User: The target is a PqqD family protein from Sphingomonas: MSADNPTFVRARDLLEAELGDELVALDARDGLCFGFNDVATAIWRQLATPTALSDLVDHLVADYDVTPTQCREDVSAALEIMAEHRLIRTI

The starting design is a nanobody: DVQLVESGGGLVQPGGSLRLSCAYSGSISSIAKMDWYRQAPGKERELVAGILRFYLGGADSTNYADSVKGRFTISRDSAKNTVYLQMNSLKPEDTAVYYCNALKFVGSELEDYWGQGTQVTVSS

Computed backbone of the complex, before any changes:
Amino acid sequence: MSADNPTFVRARDLLEAELGDELVALDARDGLCFGFNDVATAIWRQLATPTALSDLVDHLVADYDVTPTQCREDVSAALEIMAEHRLIRTI
Amino acid sequence: DVQLVESGGGLVQPGGSLRLSCAYSGSISSIAKMDWYRQAPGKERELVAGILRFYLGGADSTNYADSVKGRFTISRDSAKNTVYLQMNSLKPEDTAVYYCNALKFVGSELEDYWGQGTQVTVSS
């Protein structure tokens, strides 16, 4: 996988419901529920299509009041959790 | 189709502590969030604390009413299917019936399930 700018995409189909700025979701096949805070929700929505890390960061910096450095750290942390739970995969 | 059973309520002096428990059972795999609400006499039911159910790894996402921040802590033990509310530094205004609530997916929609409630009374 590219070390500098990997591309991610969703690896699960989920039933989703919005709770304010947060999202809750269900994989109906195995019954797993997921909670997404506001940042994770924004990432999840972008990953409906294959999206490079740099594009995720650029999108979120534009939409949220954060520094680019903090945004990259938050995005990377969220992506690691999502990958651990097999919610996303690298292309 | 979810059963919620609260316990741990009672009479306590101001400054005291109680731990409430909410055991959940039944069709629990699609529970998305667990909350504690309370209702004092003559008041509307209000959210006290909530916890989003993360299934692995990360810190649970928790939220609190301003009136209880720093004094109450919500937590979850997924092995026991139990949510707790640790209540410290209790005040007379914390007197209420406390209800456990689960938000559960039924199809593509979230539905609320409520426990019967447990009384907390803070009085000298």
């Amino acid at each position: 996988m590219s070390a500098d700018n990997p591309t991610f995409v969703r690896a699960r189909d989920l039933l989703e419901a919005e709770l304010g700025d947060e999202l809750v979701a269900l994989d109906a096949r195995d019954g797993l529920c997921f909670g997404f805070n506001d940042v994770a929700t924004a990432i999840w929505r972008q990953l409906a299509t294959p999206t490079a890390l740099s594009d995720l960061v650029d999108h979120l910096v534009a939409d949220y009041d954060v520094t680019p450095t903090q945004c990259r750290e938050d995005v990377s942390a969220a992506l690691e959790i999502m990958a651990e739970h097999r919610l996303i995969r690298t292309i | 189709d979810v059963q919620l059973v609260e316990s741990g309520g009672g009479l306590v002096q101001p400054g005291g502590s109680l731990r409430l428990s909410c055991a959940y059972s039944g069709s629990i795999s699609s529970i998305a969030k667990m909350d504690w609400y309370r209702q004092a006499p003559g008041k509307e039911r209000e959210l006290v604390a909530g916890i989003l159910r993360f299934y692995l790894g990360g810190a649970d996402s928790t939220n609190y009413a301003d009136s209880v921040k720093g004094r109450f802590t919500i937590s979850r033990d997924s092995a026991k299917n139990t949510v707790y509310l640790q209540m410290n530094s209790l005040k007379p205004e914390d007197t209420a019936v406390y209800y456990c609530n689960a938000l559960k997916f039924v199809g593509s929609e979230l539905e609320d399930y409520w426990g019967q409630g447990t009384q907390v009374t803070v009085s000298s």

How does it sit on the target?

Advisor: The prediction cannot place it reliably. Every structure and outcome here reflects a computed view of the interface, with no laboratory measurement behind it. Numbering runs sequentially along each chain instead of following an antibody scheme.

User: What does the first round's Leu56Thr, in CDR2, do?

Advisor: The predicted effect is neutral. A smaller, more polar side chain leaves the nanobody unplaced, so the start remains the working design.

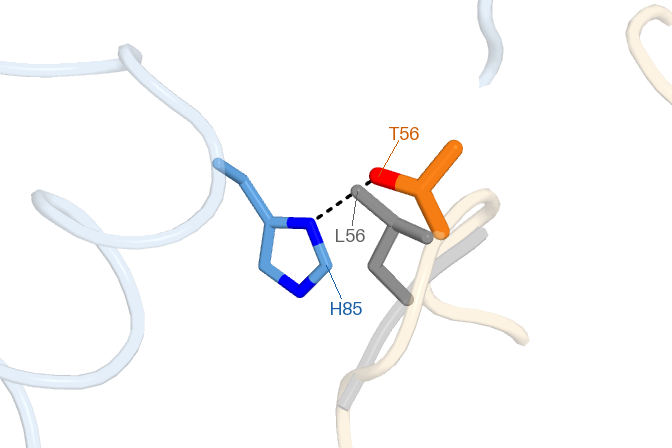
Leu56Thr near target His85, with the old side chain gray, the new one orange and target residues blue. Dashes in these pictures mark polar contacts in a single prediction; some don't hold up in repeat predictions, and the text doesn't count them.

User: And Arg53Lys in CDR2 with Gly107Leu in CDR3?

Advisor: The pair is predicted to be harmless. One keeps a positive charge and the other adds hydrophobic bulk, but no clear interface emerges, and neither is kept.

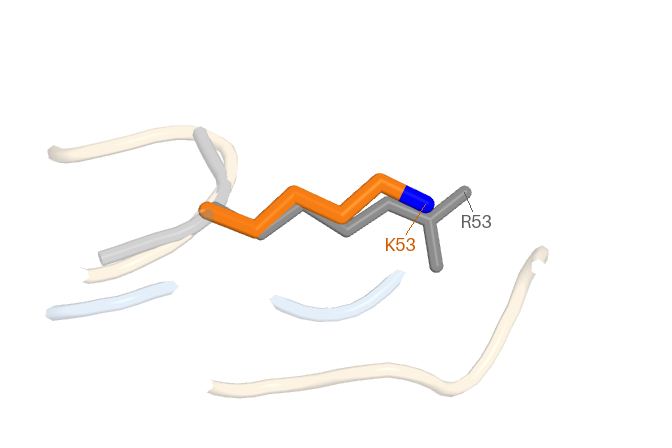
Arg53Lys, with no target residue close enough to draw.

User: What about Leu56Ser?

Advisor: It is expected to make little difference. Like threonine, serine offers a small hydroxyl side chain without settling the placement, so leucine stays.

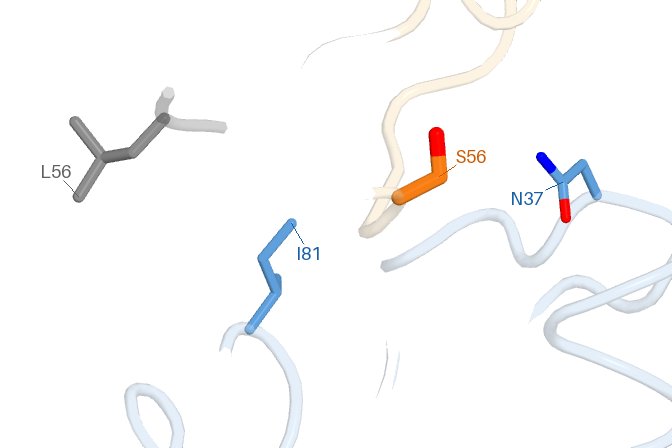
Leu56Ser near target Asn37 and Ile81, with the old binder laid onto the new pose.

User: How about Ile31Glu in CDR1 with Ser108Tyr in CDR3?

Advisor: Together they are expected to hurt, and both are dropped. They add a negative charge and an aromatic ring, but there are no dependable contacts to explain the decline.

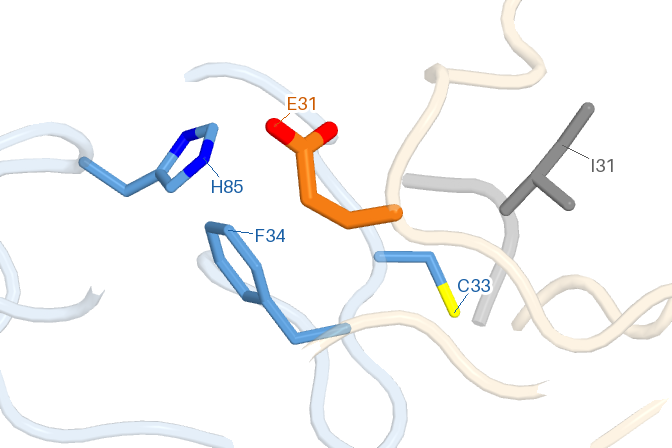
Ile31Glu near target Cys33, Phe34 and His85, with the old binder laid onto the new pose.

User: And Ser29Ala in CDR1 with Gly107Phe?

Advisor: No real change is predicted. Removing a hydroxyl from one loop and adding a ring to another leaves the position uncertain, and the working design stands.

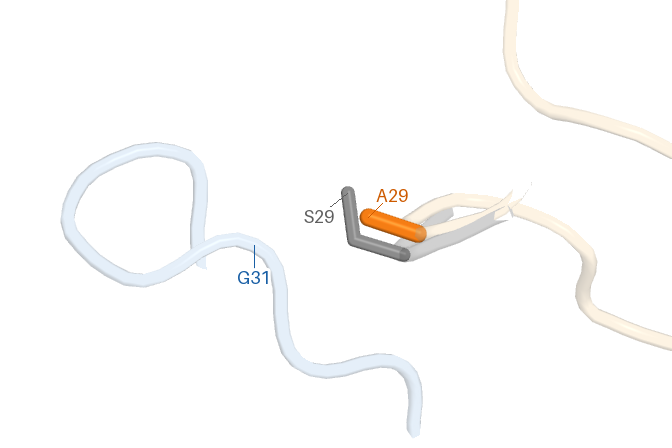
Ser29Ala near target Gly31.

User: What does Ile28Thr do?

Advisor: This CDR1 mutation is expected neither to help nor to hurt. Threonine keeps the branched shape and adds polarity, but the nanobody remains unplaced, so it is set aside.

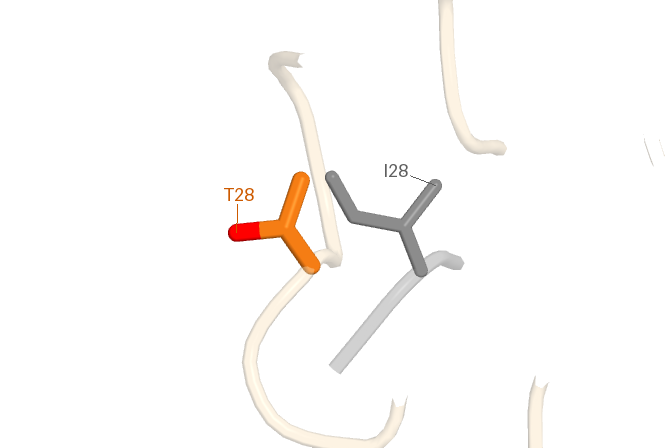
Ile28Thr, with no target residue within drawing range.

User: What about Phe54Tyr with Leu56Ile, both in CDR2?

Advisor: This round is predicted to be helpful and becomes the working design. The nanobody now has a defined seat. Its Tyr54 rests against target Leu32, Phe34 and His85, while its Ile56 meets target Phe34, Phe36, Ala40, Ile81 and Met82, a hydrophobic patch suited to an aliphatic side chain. Both form backbone-to-backbone hydrogen bonds with target Gly35, and Ile56 also with Asn37, suggesting that CDR2 pairs with a strand edge. Neither mutation can take the credit alone.

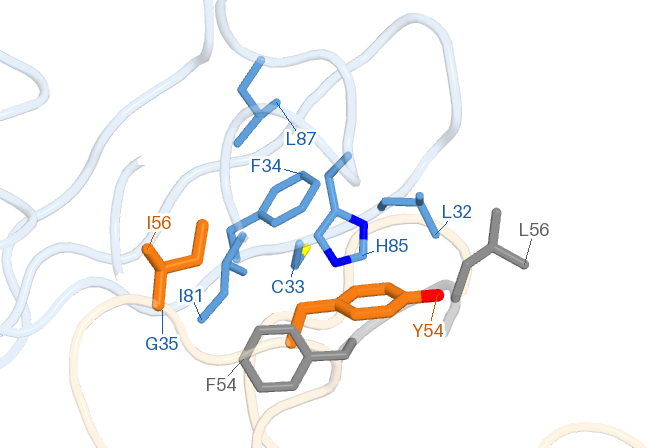
Phe54Tyr and Leu56Ile near target Leu32, Phe34, Gly35, Ile81 and His85, with the old binder laid onto the new pose.

User: And Ser30Thr in CDR1 with Tyr55Pro in CDR2?

Advisor: The predicted effect is positive, and both carry forward. Binder Ser30 leans on target Leu26, whereas threonine only brushes Leu26, Gly31 and Cys33. Binder Tyr55 hydrogen-bonds to target Glu22 and touches Gly35 and Asn37, whereas proline just grazes Gly35 and Ile81.

Elsewhere, binder Leu52 gains target Glu22 and Gly35, binder Ala32 shifts from target Cys33 to Val24, and binder Tyr54 leaves target Leu32 and Phe34. Proline may stiffen the loop in a useful shape, though its effect is not isolated.

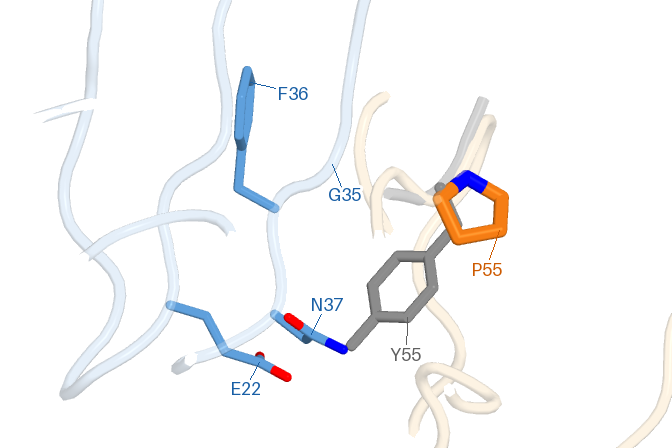
Tyr55Pro near target Glu22, Gly35, Phe36 and Asn37.

User: How do Lys33Ser in CDR1 and Gly58Ile in CDR2 fare?

Advisor: They are expected to hurt badly and are discarded. Beforehand, binder Lys33 only skims target Leu19 and Glu22, and binder Gly58 has no lasting partner; afterwards, the whole placement becomes unreliable. The loop may need glycine's flexibility, but those sparse contacts cannot settle the cause.

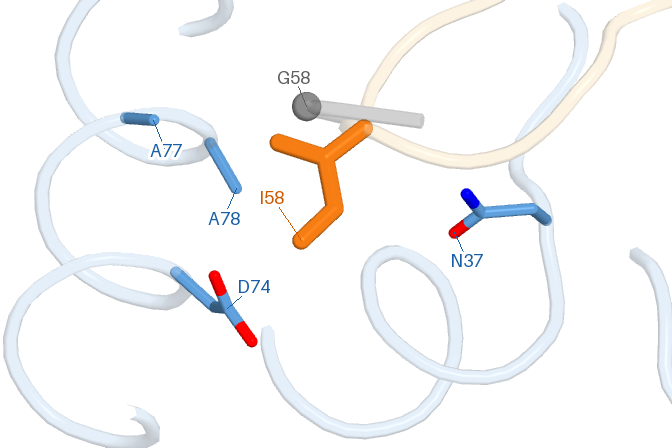
Gly58Ile near target Asn37, Asp74, Ala77 and Ala78.

User: What about Phe105Trp in CDR3?

Advisor: It is expected to help greatly and joins the working design. Phenylalanine covers target Val24, Ala25, Leu26 and Cys33. Tryptophan gives up Cys33 but keeps the others and reaches Leu15, Glu16 and Ala17. Its larger ring system probably bridges these two mostly hydrophobic stretches of strand better. Binder Thr30 also gains target Cys33, and binder Ser108 gains target Leu15, although binder Ile56 loses its packing against target Gly35.

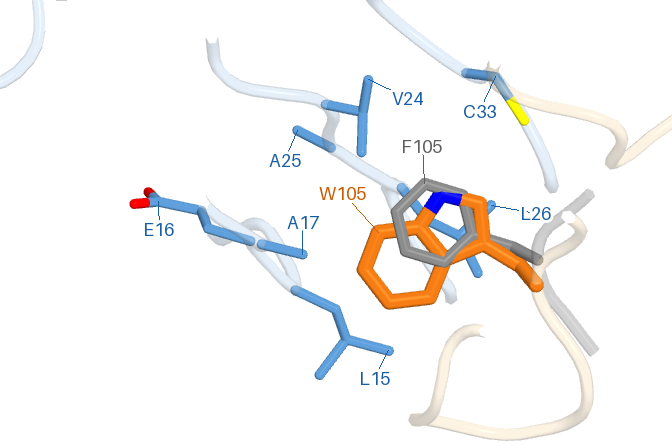
Phe105Trp among target Leu15, Glu16, Ala17, Val24, Ala25 and Leu26.

User: And Leu103Arg, also in CDR3?

Advisor: It is predicted to be harmless, with no gain, so leucine stays. Either side chain lies against target Leu19, perhaps because arginine's hydrocarbon stem can stand in for leucine.

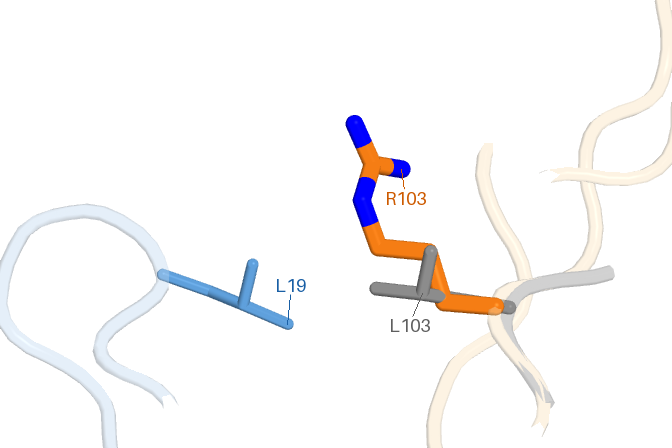
Leu103Arg beside target Leu19.

User: What does Arg53Ile do?

Advisor: The predicted effect is positive, and it is kept. Neither residue holds a stable contact with the target, so the contacts do not explain it. Removing the charge or adding a branched side chain might favor CDR2's bound shape.

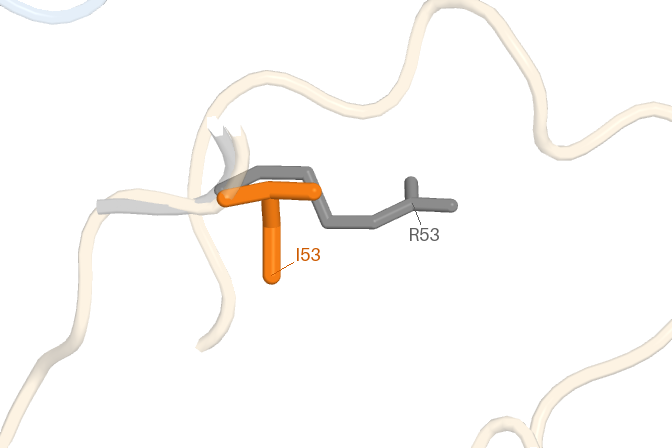
Arg53Ile, with no target residue near enough to show.

User: How about Leu52Ala in CDR2 with Ser108Val?

Advisor: That round is predicted to be very harmful and is not kept. Alanine retains leucine's contact with target Gly35 but loses Glu22, while valine touches target Leu15 as serine does. Despite new backbone hydrogen bonds to target Asn37, binder Ile56 loses its hydrogen bond to target His85, and CDR1 loses contacts with target Cys33 and Leu19. Leucine's bulk may brace the interface, but valine could share the blame.

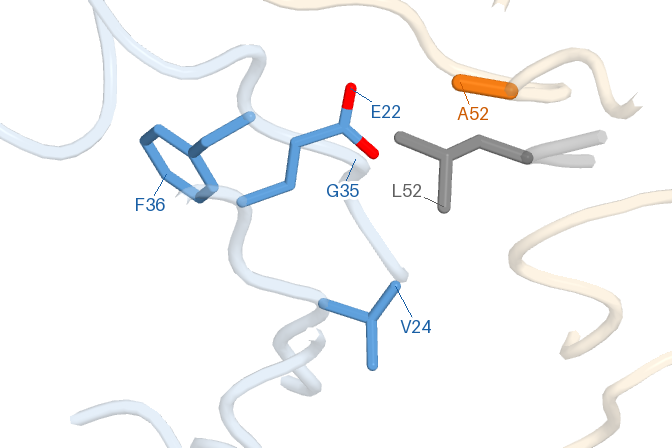
Leu52Ala near target Glu22, Val24, Gly35 and Phe36.

User: And Thr30Asn with the CDR3 mutation Leu110Tyr?

Advisor: The predicted effect is strongly negative, so the working design stands. Threonine sits against target Cys33, whereas the more polar asparagine only grazes it, Leu26 and Gly31. Tyrosine keeps leucine's contact with target Ala17. Binder Leu52 gains target Phe36 and Asn37, but the hydrogen bonds from binder Ile56 to target His85 and from framework Ser61 to target Glu22 disappear. Either mutation might be nudging the nanobody out of position.

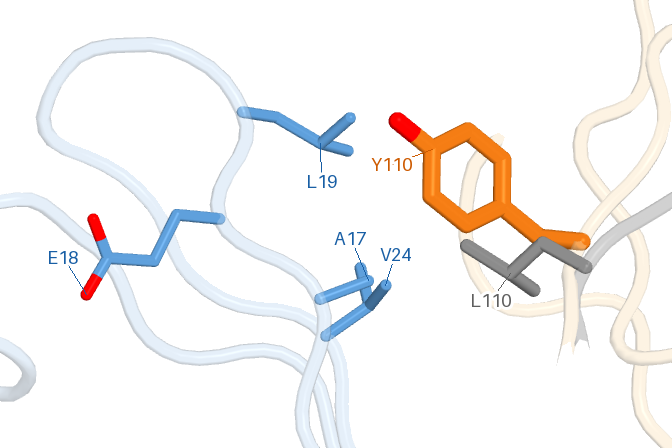
Leu110Tyr near target Ala17, Glu18, Leu19 and Val24.

User: What about Trp105Arg?

Advisor: It is expected to hurt severely and is rejected. Tryptophan spans target Leu15 to Ala17 and Val24 to Leu26; with arginine, the nanobody has no dependable placement. A flexible, charged side chain seems a poor substitute for a ring on this largely nonpolar surface.

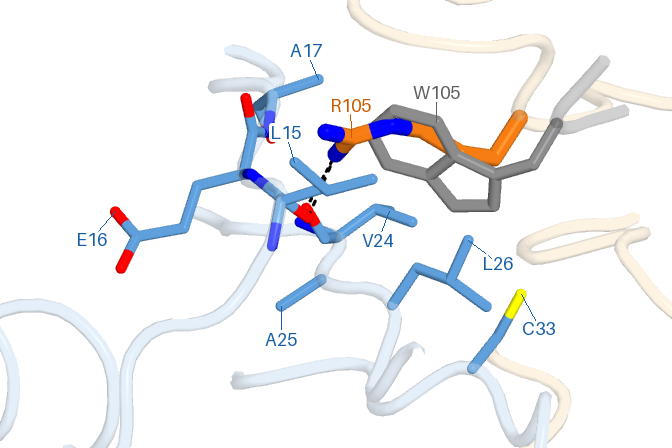
Trp105Arg near target Leu15, Glu16, Ala17, Val24, Ala25 and Leu26.

User: And Tyr54Val with Ser108Asn?

Advisor: These are predicted to be very harmful, and neither carries forward. Valine keeps the backbone bond to target Gly35 but touches Phe34 instead of Cys33, tyrosine's current partner. Asparagine still meets target Leu15. Hydrogen bonds to target His85 and Glu22 vanish as others form to Asn37. Losing the ring may reseat CDR2, though the two mutations cannot be separated.

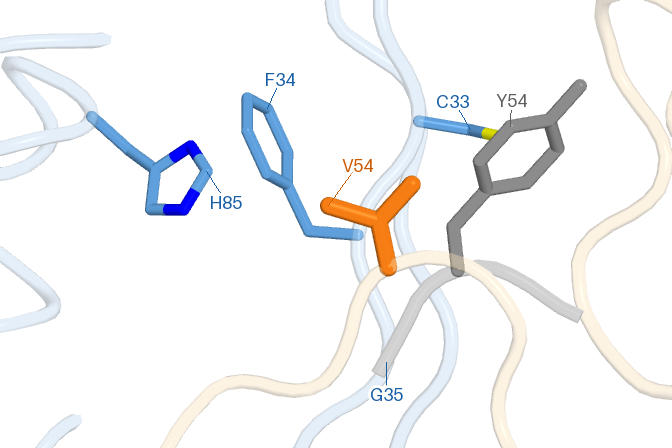
Tyr54Val near target Cys33, Phe34, Gly35 and His85.

User: What does Trp105Phe do?

Advisor: The predicted effect is negative, so tryptophan stays. Phenylalanine holds target Val24, Ala25 and Leu26 but misses Leu15, Glu16 and Ala17, and binder Ser108 also loses target Leu15. This supports the inference that ring size matters here.

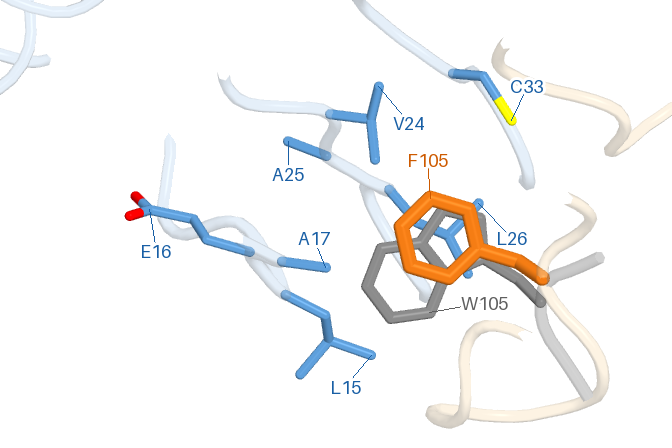
Trp105Phe near target Leu15, Glu16, Ala17, Val24, Ala25 and Leu26.

User: Which design comes out best?

Advisor: The one carrying Ser30Thr, Arg53Ile, Phe54Tyr, Tyr55Pro, Leu56Ile and Phe105Trp is predicted to be far better than the start, with a confidently modelled interface. Its sequence is: DVQLVESGGGLVQPGGSLRLSCAYSGSISTIAKMDWYRQAPGKERELVAGILIYPIGGADSTNYADSVKGRFTISRDSAKNTVYLQMNSLKPEDTAVYYCNALKWVGSELEDYWGQGTQVTVSS

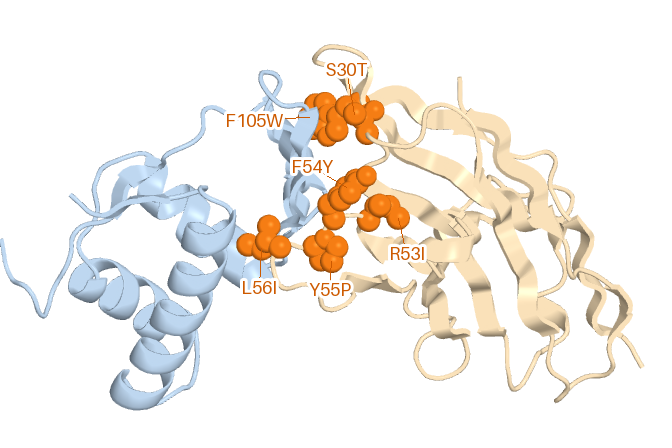
The final complex, with the target pale blue, the binder pale orange and side chains that differ from the start as orange spheres.

User: So what does this target want from a binder?

Advisor: The predictions favor two anchors. One is a broad aromatic side chain at binder position 105, where tryptophan spans the target strands bearing Leu15 and Val24. The other is CDR2, where Tyr54 and Ile56 bond through their backbones to target Gly35, and the hydrophobic Ile56 nestles among target Phe34, Phe36, Ile81, Met82, His85 and Leu87. Around these, the favored binder has Thr30, Leu52, Ile53 and Pro55, with Ser61 hydrogen-bonding to target Glu22. Binder position 103 accepts leucine or arginine.

They argue against arginine or a smaller ring at 105. Less certainly, since the evidence comes from paired mutations, they also disfavor shrinking binder Leu52 or Tyr54 and enlarging binder Gly58 or Leu110.